Mutating a minibinder against an Actinomycetes anti-sigma factor antagonist

The target is an anti-sigma factor antagonist from Actinomycetes: MSPLPIGSGTLREVDVPHDADPGDSAGPAAVPHCAVAESQLGDVRVLTVAGTVDVLTAPQLKAAIAAAAGSSPTAIVVDLTAVEFLASTGMGVLVEAHGQLAPAVRLVVVADGPATSRPLKLVGIANIIDLFSTLDEAVADITG

The starting minibinder is: SREEKLRFVREVLKEVKEEGEFDVPERYYDYLFFVLYLYALKFGGSEEALEEGIEYYEEEEKREDLTPEEKELVRLIIRGLRILLRRKRAQ

Backbone model:
Amino acid sequence: MSPLPIGSGTLREVDVPHDADPGDSAGPAAVPHCAVAESQLGDVRVLTVAGTVDVLTAPQLKAAIAAAAGSSPTAIVVDLTAVEFLASTGMGVLVEAHGQLAPAVRLVVVADGPATSRPLKLVGIANIIDLFSTLDEAVADITG
Amino acid sequence: SREEKLRFVREVLKEVKEEGEFDVPERYYDYLFFVLYLYALKFGGSEEALEEGIEYYEEEEKREDLTPEEKELVRLIIRGLRILLRRKRAQ
Repeated sequence: MSPLPIGSGTLREVDVPHDADPGDSAGPAAVPHCAVAESQLGDVRVLTVAGTVDVLTAPQLKAAIAAAAGSSPTAIVVDLTAVEFLASTGMGVLVEAHGQLAPAVRLVVVADGPATSRPLKLVGIANIIDLFSTLDEAVADITG
Repeated sequence: SREEKLRFVREVLKEVKEEGEFDVPERYYDYLFFVLYLYALKFGGSEEALEEGIEYYEEEEKREDLTPEEKELVRLIIRGLRILLRRKRAQ
């Protein structure tokens, strides 16, 4: 079993002919989509994340944070408002990055949806990493 | 010892599941795993940190703004932390 409890249930076994409803597709897309776009607001780097962050896609988020940190910004904002699913592996990437970057680079998170904000608060990430409901609030706190 | 701590976390998670006291979605065990990971690896795994974590979640359980499902998650977290603490004390 991986160090995180993912993939324990829902592999794509729907192509079994005798007892599966194969669903609508000719076969699943290979990898869940995770898109990370970087933008810059002065000395702040903003990573806009969309899609699914799980064991298969969390390395993309990790790599994006590392790339943003390479310019030694004042802060990195990880904006999760377009994330549809955030697994514990993604949460782990955030906590690890926060610990590696502090105090030289401040890492904060923007999240406001039920797939992200409530889980992050309930598992205690908000006690470690500053969490904002909007990008504007995060930027105002960093620059204010 | 990171791998040893992760194996320890998985054993705690397994014990919670085997007790069968919770009828919750599988994603709640994913969240439990993350909390156990935080306390075992990021907060040093000390008995004091675990005791403080249990007290924190016991206060969270009392919040009136939690849904019934969220209360079950908090209870699941408390149970996992108590097992982790018991196993830590047995080392």

All structures and mutation effects described here are computed predictions, not measurements.

Candidate 1. Looking at the binder mutations L6→M, V35→W and L66→Q, the predicted binding verdict is strongly unfavorable. V35, in helix 2, originally rests against target V123, loop residue L66 grazes target R118 and L122, and L6 has no stable contact. The variant cannot be placed reliably. Tryptophan may be too bulky for valine's space, but no mutation is tested separately.

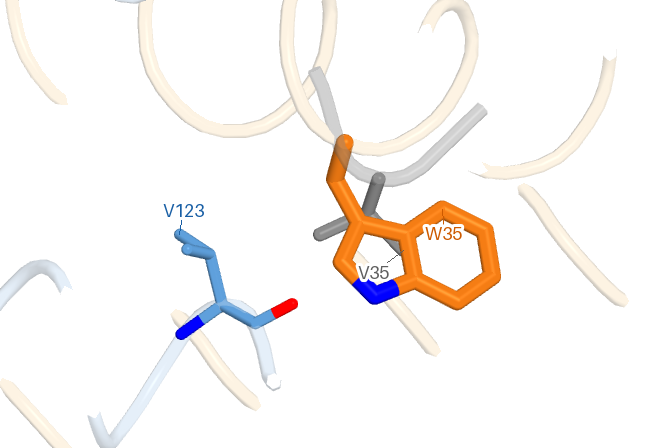
V35→W near target V123, overlaid on the earlier pose, with the old side chain gray, the new one orange and target residues blue. Here and below, any dashes link polar atoms that lie close in one sampled model; only those that persist from model to model count as bonds in the text.

Candidate 2. According to the prediction, the L73→Y variant binds worse than the working design, still the starting sequence. Both side chains reach from helix 4 to target L122, but the binder moves and its F34 picks up target G92. A larger, more polar ring may fit this greasy contact less well.

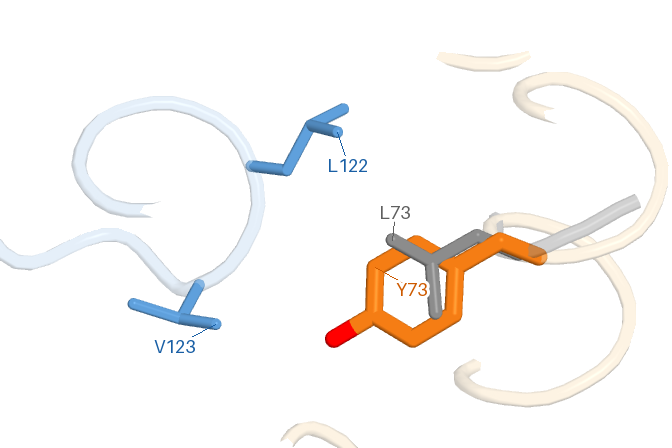
L73→Y beside target L122 and V123, with the old binder overlaid on the new pose.

Candidate 3. Of the two, the working design and the variant with L6→F, Y31→V and L66→M, the better predicted binder is the working design, by far. No dependable complex emerges. Y31, in helix 2, covers target M91, P119 and V123, a span valine probably cannot bridge, though the other mutations may contribute.

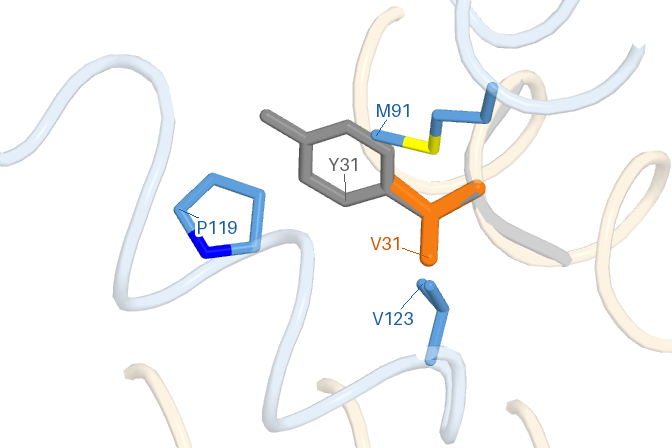
Y31→V near target M91, P119 and V123, overlaid on the earlier pose.

Candidate 4. With F34→M, Y56→F and Y57→G, predicted binding greatly underperforms the working design. F34 touches target S88, M91, V95, V123 and I125, whereas methionine keeps only M91 and I125. In helix 3, F56 trades a hydrogen bond to target N127 for packing, and G57 gives up tyrosine's hydrogen bonding to the backbone of target L122 and V123. The binder shifts, and its D30 loses its hydrogen bonds to target S88. Several anchors weaken together.

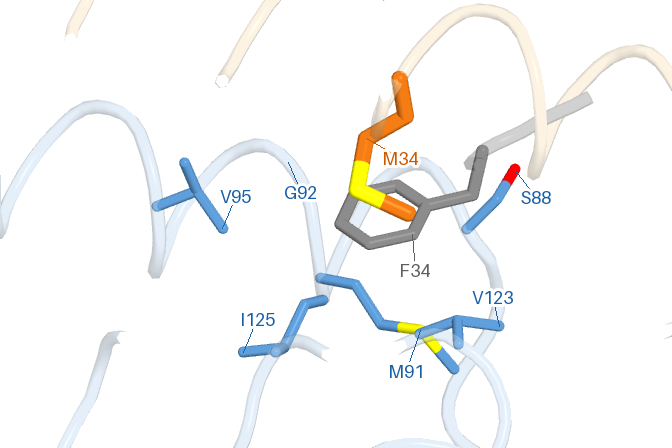
F34→M among target S88, M91, G92, V95, V123 and I125.

Candidate 5. For Y37→W, the computed binding verdict is favorable. The helix 2 tyrosine hydrogen-bonds to target E96, while tryptophan lies against target G92, V95 and E96. The pose adjusts, adding a backbone hydrogen bond between binder D65 and target R118. Glycine leaves room for a broad ring, and that packing plausibly outweighs the lost bond. This variant becomes the working design.

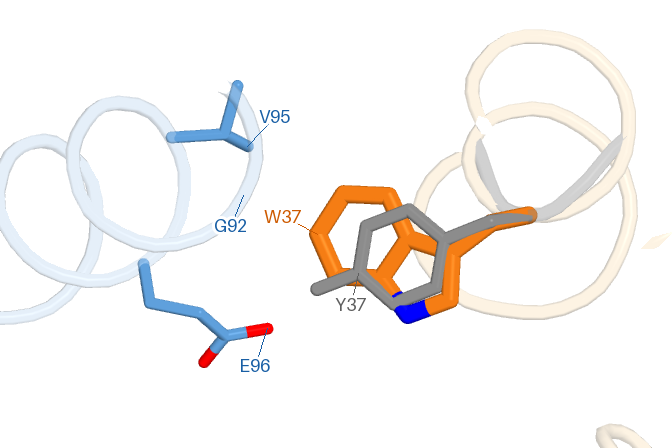
Y37→W against target G92, V95 and E96.

Candidate 6. The F34→L variant is predicted to bind worse than the working design. Of phenylalanine's wide set of target contacts, leucine retains only M91. The binder repositions, and its D30 comes away from target S88. In this setting, the smaller side chain seems to leave the patch underfilled.

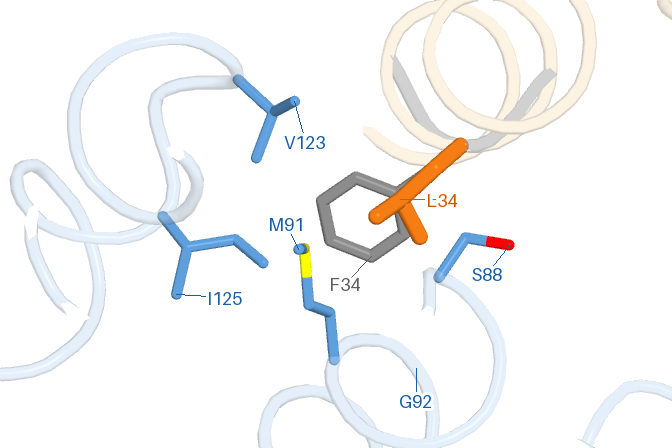
F34→L near target S88, M91, G92, V123 and I125, with the old binder overlaid on the new pose.

Candidate 7. Between the working design and the variant with L13→A, F34→L and Y57→W, the better predicted binder is the variant. W57 replaces tyrosine's backbone hydrogen bonding with packing across target L122, V123 and G124. L34 touches target S88 and M91, and binder D30 again loses S88. Position 13, in helix 1, has no stable contact either way. Since F34→L alone is unfavorable, the gain presumably needs one or both of its companions, with W57 the more visible explanation. All three mutations join W37 in the working design.

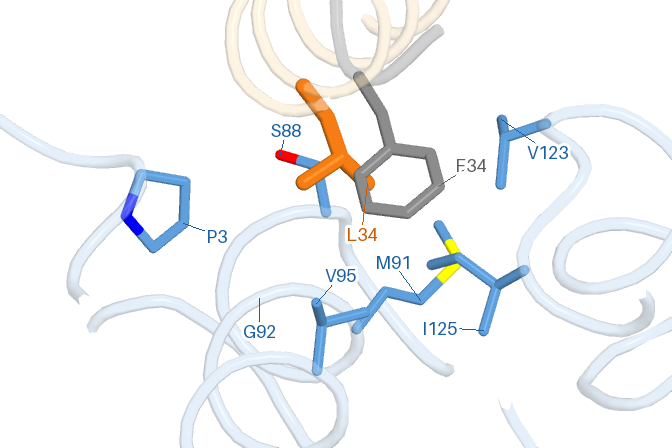
F34→L with target P3, S88, M91, G92, V95, V123 and I125.

Candidate 8. With R2→Y, L34→H and Y56→N, modelled binding falls far below the working design, and no reliable pose is found. In the working design, R2 of helix 1 rests on target M1, L34 on target S88 and M91, and Y56 hydrogen-bonds to target N127. Histidine brings polarity to a largely nonpolar patch, and asparagine may be too short to replace tyrosine.

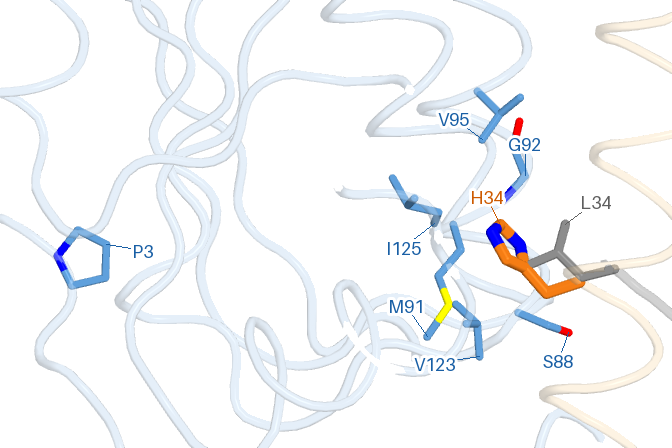
L34→H with target P3, S88, M91, G92, V95, V123 and I125.

Candidate 9. Looking at L34→H, K42→W and L66→D, the predicted verdict is strongly unfavorable. Again the placement is uncertain. K42, in helix 2, only brushes target V95 and G99, and L66 is similarly peripheral. The recurrence of H34 casts suspicion on polarity beside target M91, without isolating it.

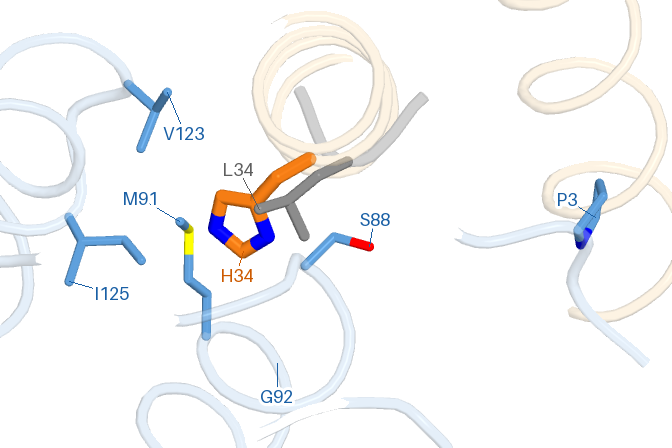
L34→H with target P3, S88, M91, G92, V123 and I125.

Candidate 10. According to the prediction, the variant with Y31→Q, W57→Y and L73→F binds worse than the working design. Q31 keeps target V123 but loses S88 and M91. Y57 returns from packing to backbone hydrogen bonding, and F73 reaches target V123 as well as L122. The shifted binder gains a salt bridge from its R2 to target E96, but the additions apparently do not repay the lost aromatic packing.

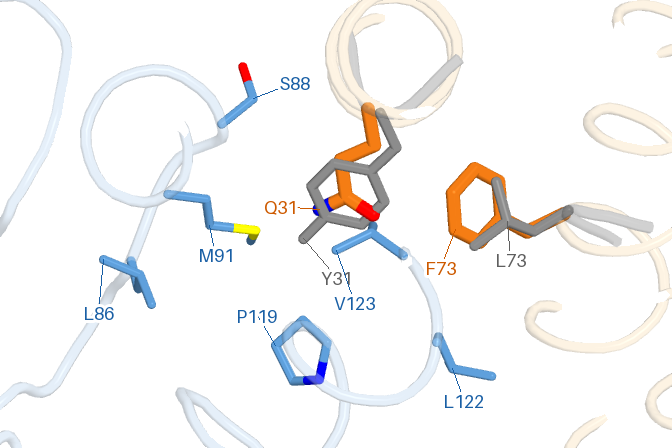
Y31→Q and L73→F near target L86, S88, M91, P119, L122 and V123.

Candidate 11. Of the working design and the variant with R2→K, F33→Y and L66→I, the working design is expected to bind better. K2 lets go of target M1, Y33 in helix 2 lets go of target L4, and I66 grazes only target R118. As the pose changes, binder D65 loses its salt bridge to R118. Even conservative mutations can remove several small contacts.

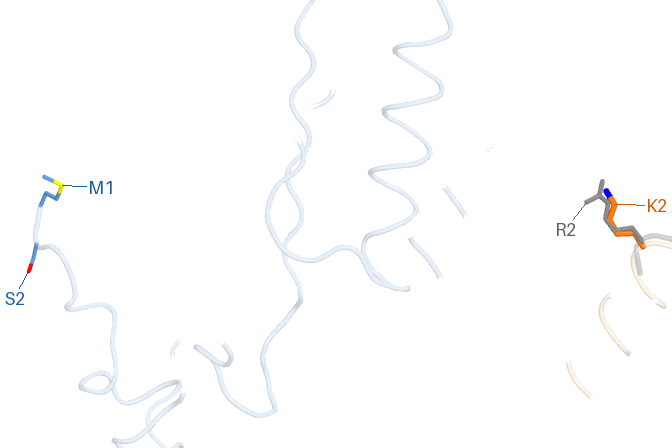
R2→K near target M1 and S2.

Candidate 12. With Y31→Q, L34→N and W37→Y, predicted binding greatly underperforms the working design. These helix 2 positions normally cover target S88, M91, V123 and, through W37 in the current pose, P3. The variant has no trustworthy pose, perhaps because all three mutations make this face more polar.

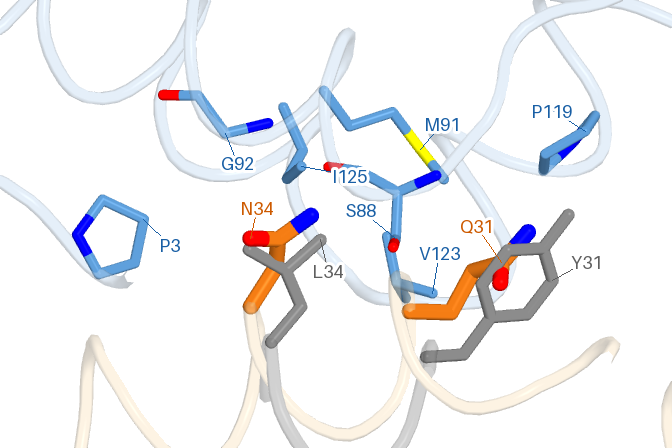
L34→N and Y31→Q near target S88, M91, P119 and V123, overlaid on the earlier pose.

Candidate 13. For E60→R, the computed binding verdict is neutral. The helix 3 glutamate has no stable contact, while arginine hydrogen-bonds to the backbone of target K121. The pose shifts, separating binder R63 from the like-charged target R118 but also breaking binder D65's salt bridge to it. Gains and losses may cancel, and E60 stays.

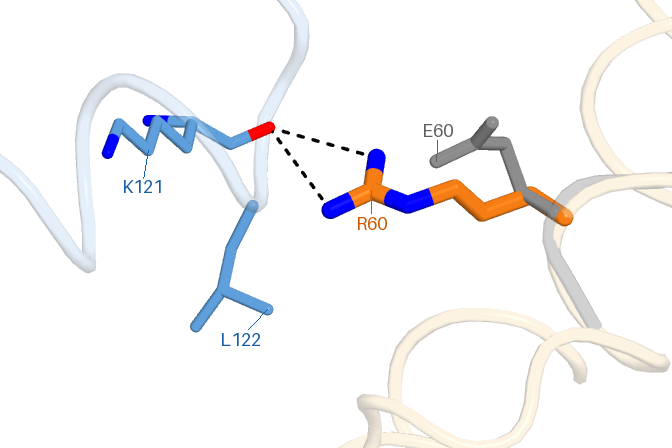
E60→R near target K121 and L122, with the old binder overlaid on the new pose.

Candidate 14. The variant with L6→E, F33→Y and E70→K is predicted to bind far worse than the working design, with no dependable placement. E70, in helix 4, forms a salt bridge with target R118 and leans on L122, so lysine would turn attraction into repulsion. Changes to L6's faint contact with target P3 and F33's packing on target L4 may also matter.

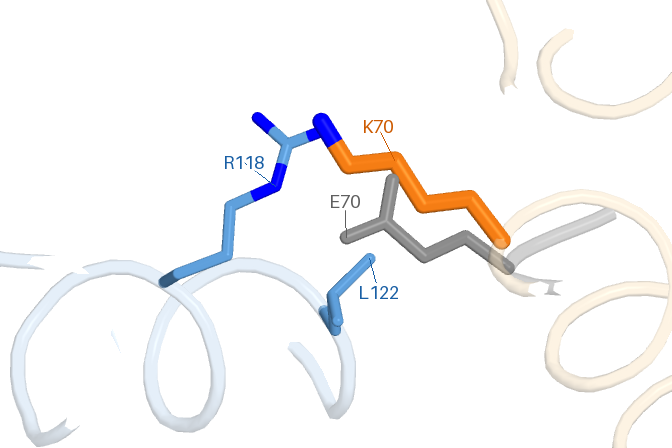
E70→K near target R118 and L122, overlaid on the earlier pose.

Candidate 15. Between the working design and the variant with R2→N, F33→M and V35→A, the prediction strongly prefers the working design. N2 and M33 lose target M1 and L4, and alanine hardly reaches target V123. The binder shifts and its L38 gains target I125, which seems too little to offset thinner packing at three positions.

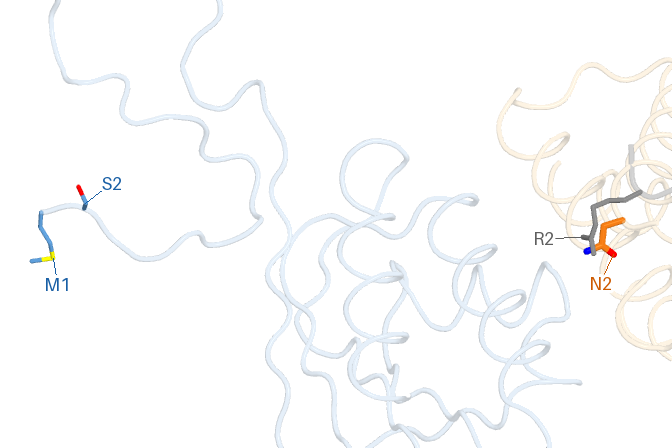
R2→N near target M1 and S2.

Candidate 16. With L38→F, L41→A and K42→Q, all in helix 2, modelled binding falls far short of the working design. F38 meets target V95 and I128 just as leucine does, position 41 has no stable contact either way, and Q42 loses only slight contacts with target V95 and G99. The pose moves, but the contacts do not explain so large a drop.

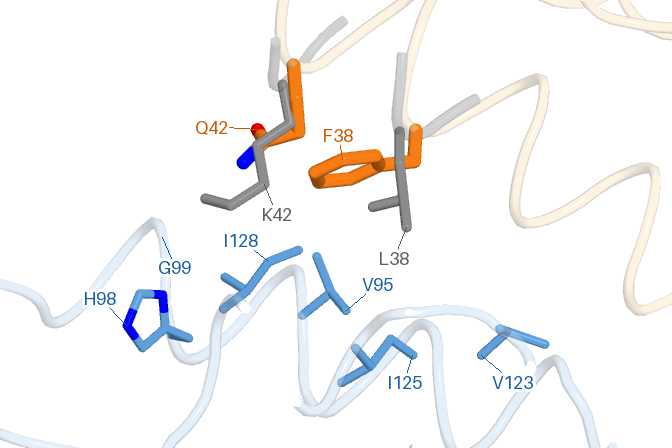
L38→F and K42→Q near target V95, H98, G99, V123, I125 and I128.

Candidate 17. Looking at R2→Y, L66→E and E70→D, the predicted verdict is strongly unfavorable. Y2 leaves target M1 and just brushes target D15, while E66 and D70 keep their predecessors' partners. However, the binder shifts: its W57 loses target L122, and its D65 loses both bonds to target R118. Preserving the charge at position 70 does not guarantee the surrounding geometry.

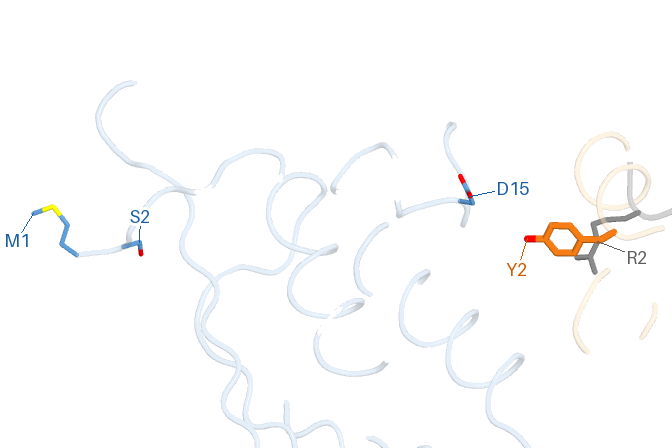
R2→Y near target M1, S2 and D15.

Candidate 18. According to the prediction, the L66→I variant binds far worse than the working design. Locally, only a faint contact with target L122 disappears. Elsewhere, binder F43 loses target I128, L73 loses target L122, and D65 loses its salt bridge to target R118, although binder R2 gains one to target E96. Isoleucine's branch near the backbone may disturb the loop. The milder drop in candidate 11 suggests that the cost depends on context.

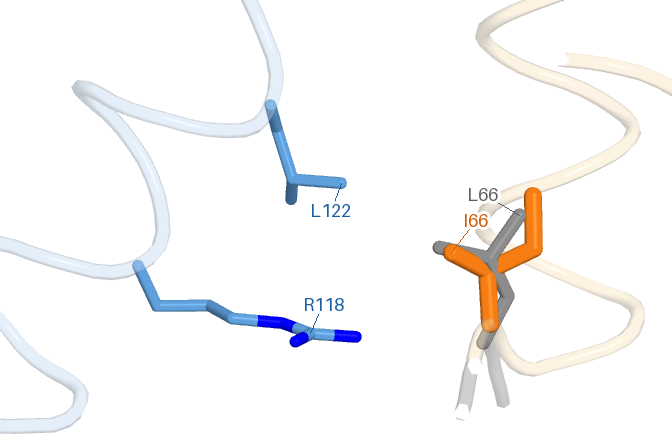
L66→I near target R118 and L122.

Candidate 19. Of the working design and the E70→R variant, the better predicted binder is the working design, by a wide margin. The variant has no reliable pose. This single mutation replaces the acidic partner of target R118 with another positive charge, supporting the repulsion inferred for lysine.

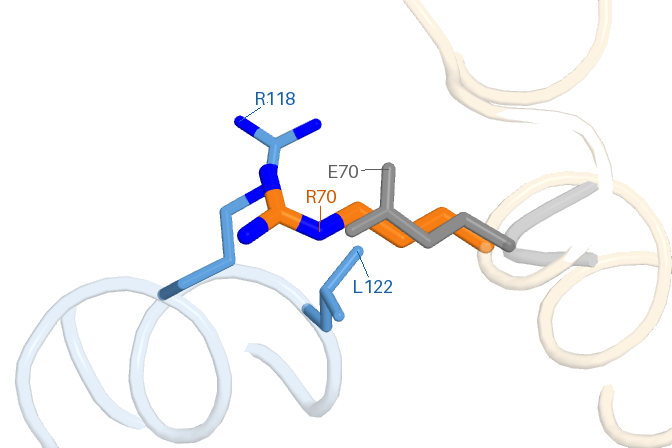
E70→R near target R118 and L122, overlaid on the earlier pose.

The best design overall is candidate 7, carrying L13→A, F34→L, Y37→W and Y57→W. Its interface is modelled with confidence, and it is predicted to bind far better than the starting design: SREEKLRFVREVAKEVKEEGEFDVPERYYDYLFLVLWLYALKFGGSEEALEEGIEYWEEEEKREDLTPEEKELVRLIIRGLRILLRRKRAQ

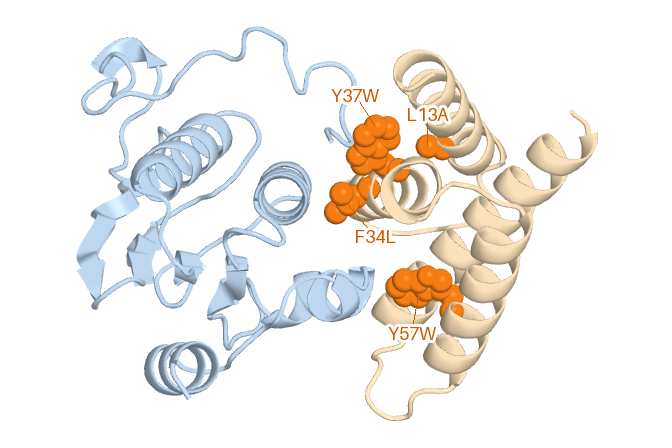
The final complex, with the target pale blue, the binder pale orange and side chains that differ from the start as orange spheres.

The predictions favor a binder that covers the target's nonpolar surface at M91, V95, L122, V123 and I128. Helix 2 does much of this with aromatic Y31 and hydrophobic L34, V35, L38 and F43, while F33 and W37 meet the target's N-terminal L4 and P3. Tryptophan is preferred to tyrosine at 37 on its own evidence, whereas W57, lying over target L122 to G124, and L34 are supported only in combination with A13. Binder Y56 adds a hydrogen bond to target N127.

Around target R118 and L122, the predictions favor acidic D65 and E70, with leucines at 66 and 73. They argue most directly against a positive charge at 70, isoleucine at 66 and tyrosine at 73. With less certainty, since those mutations came in groups, they also discourage polar replacements at 31 and 34 and large changes of size at 35.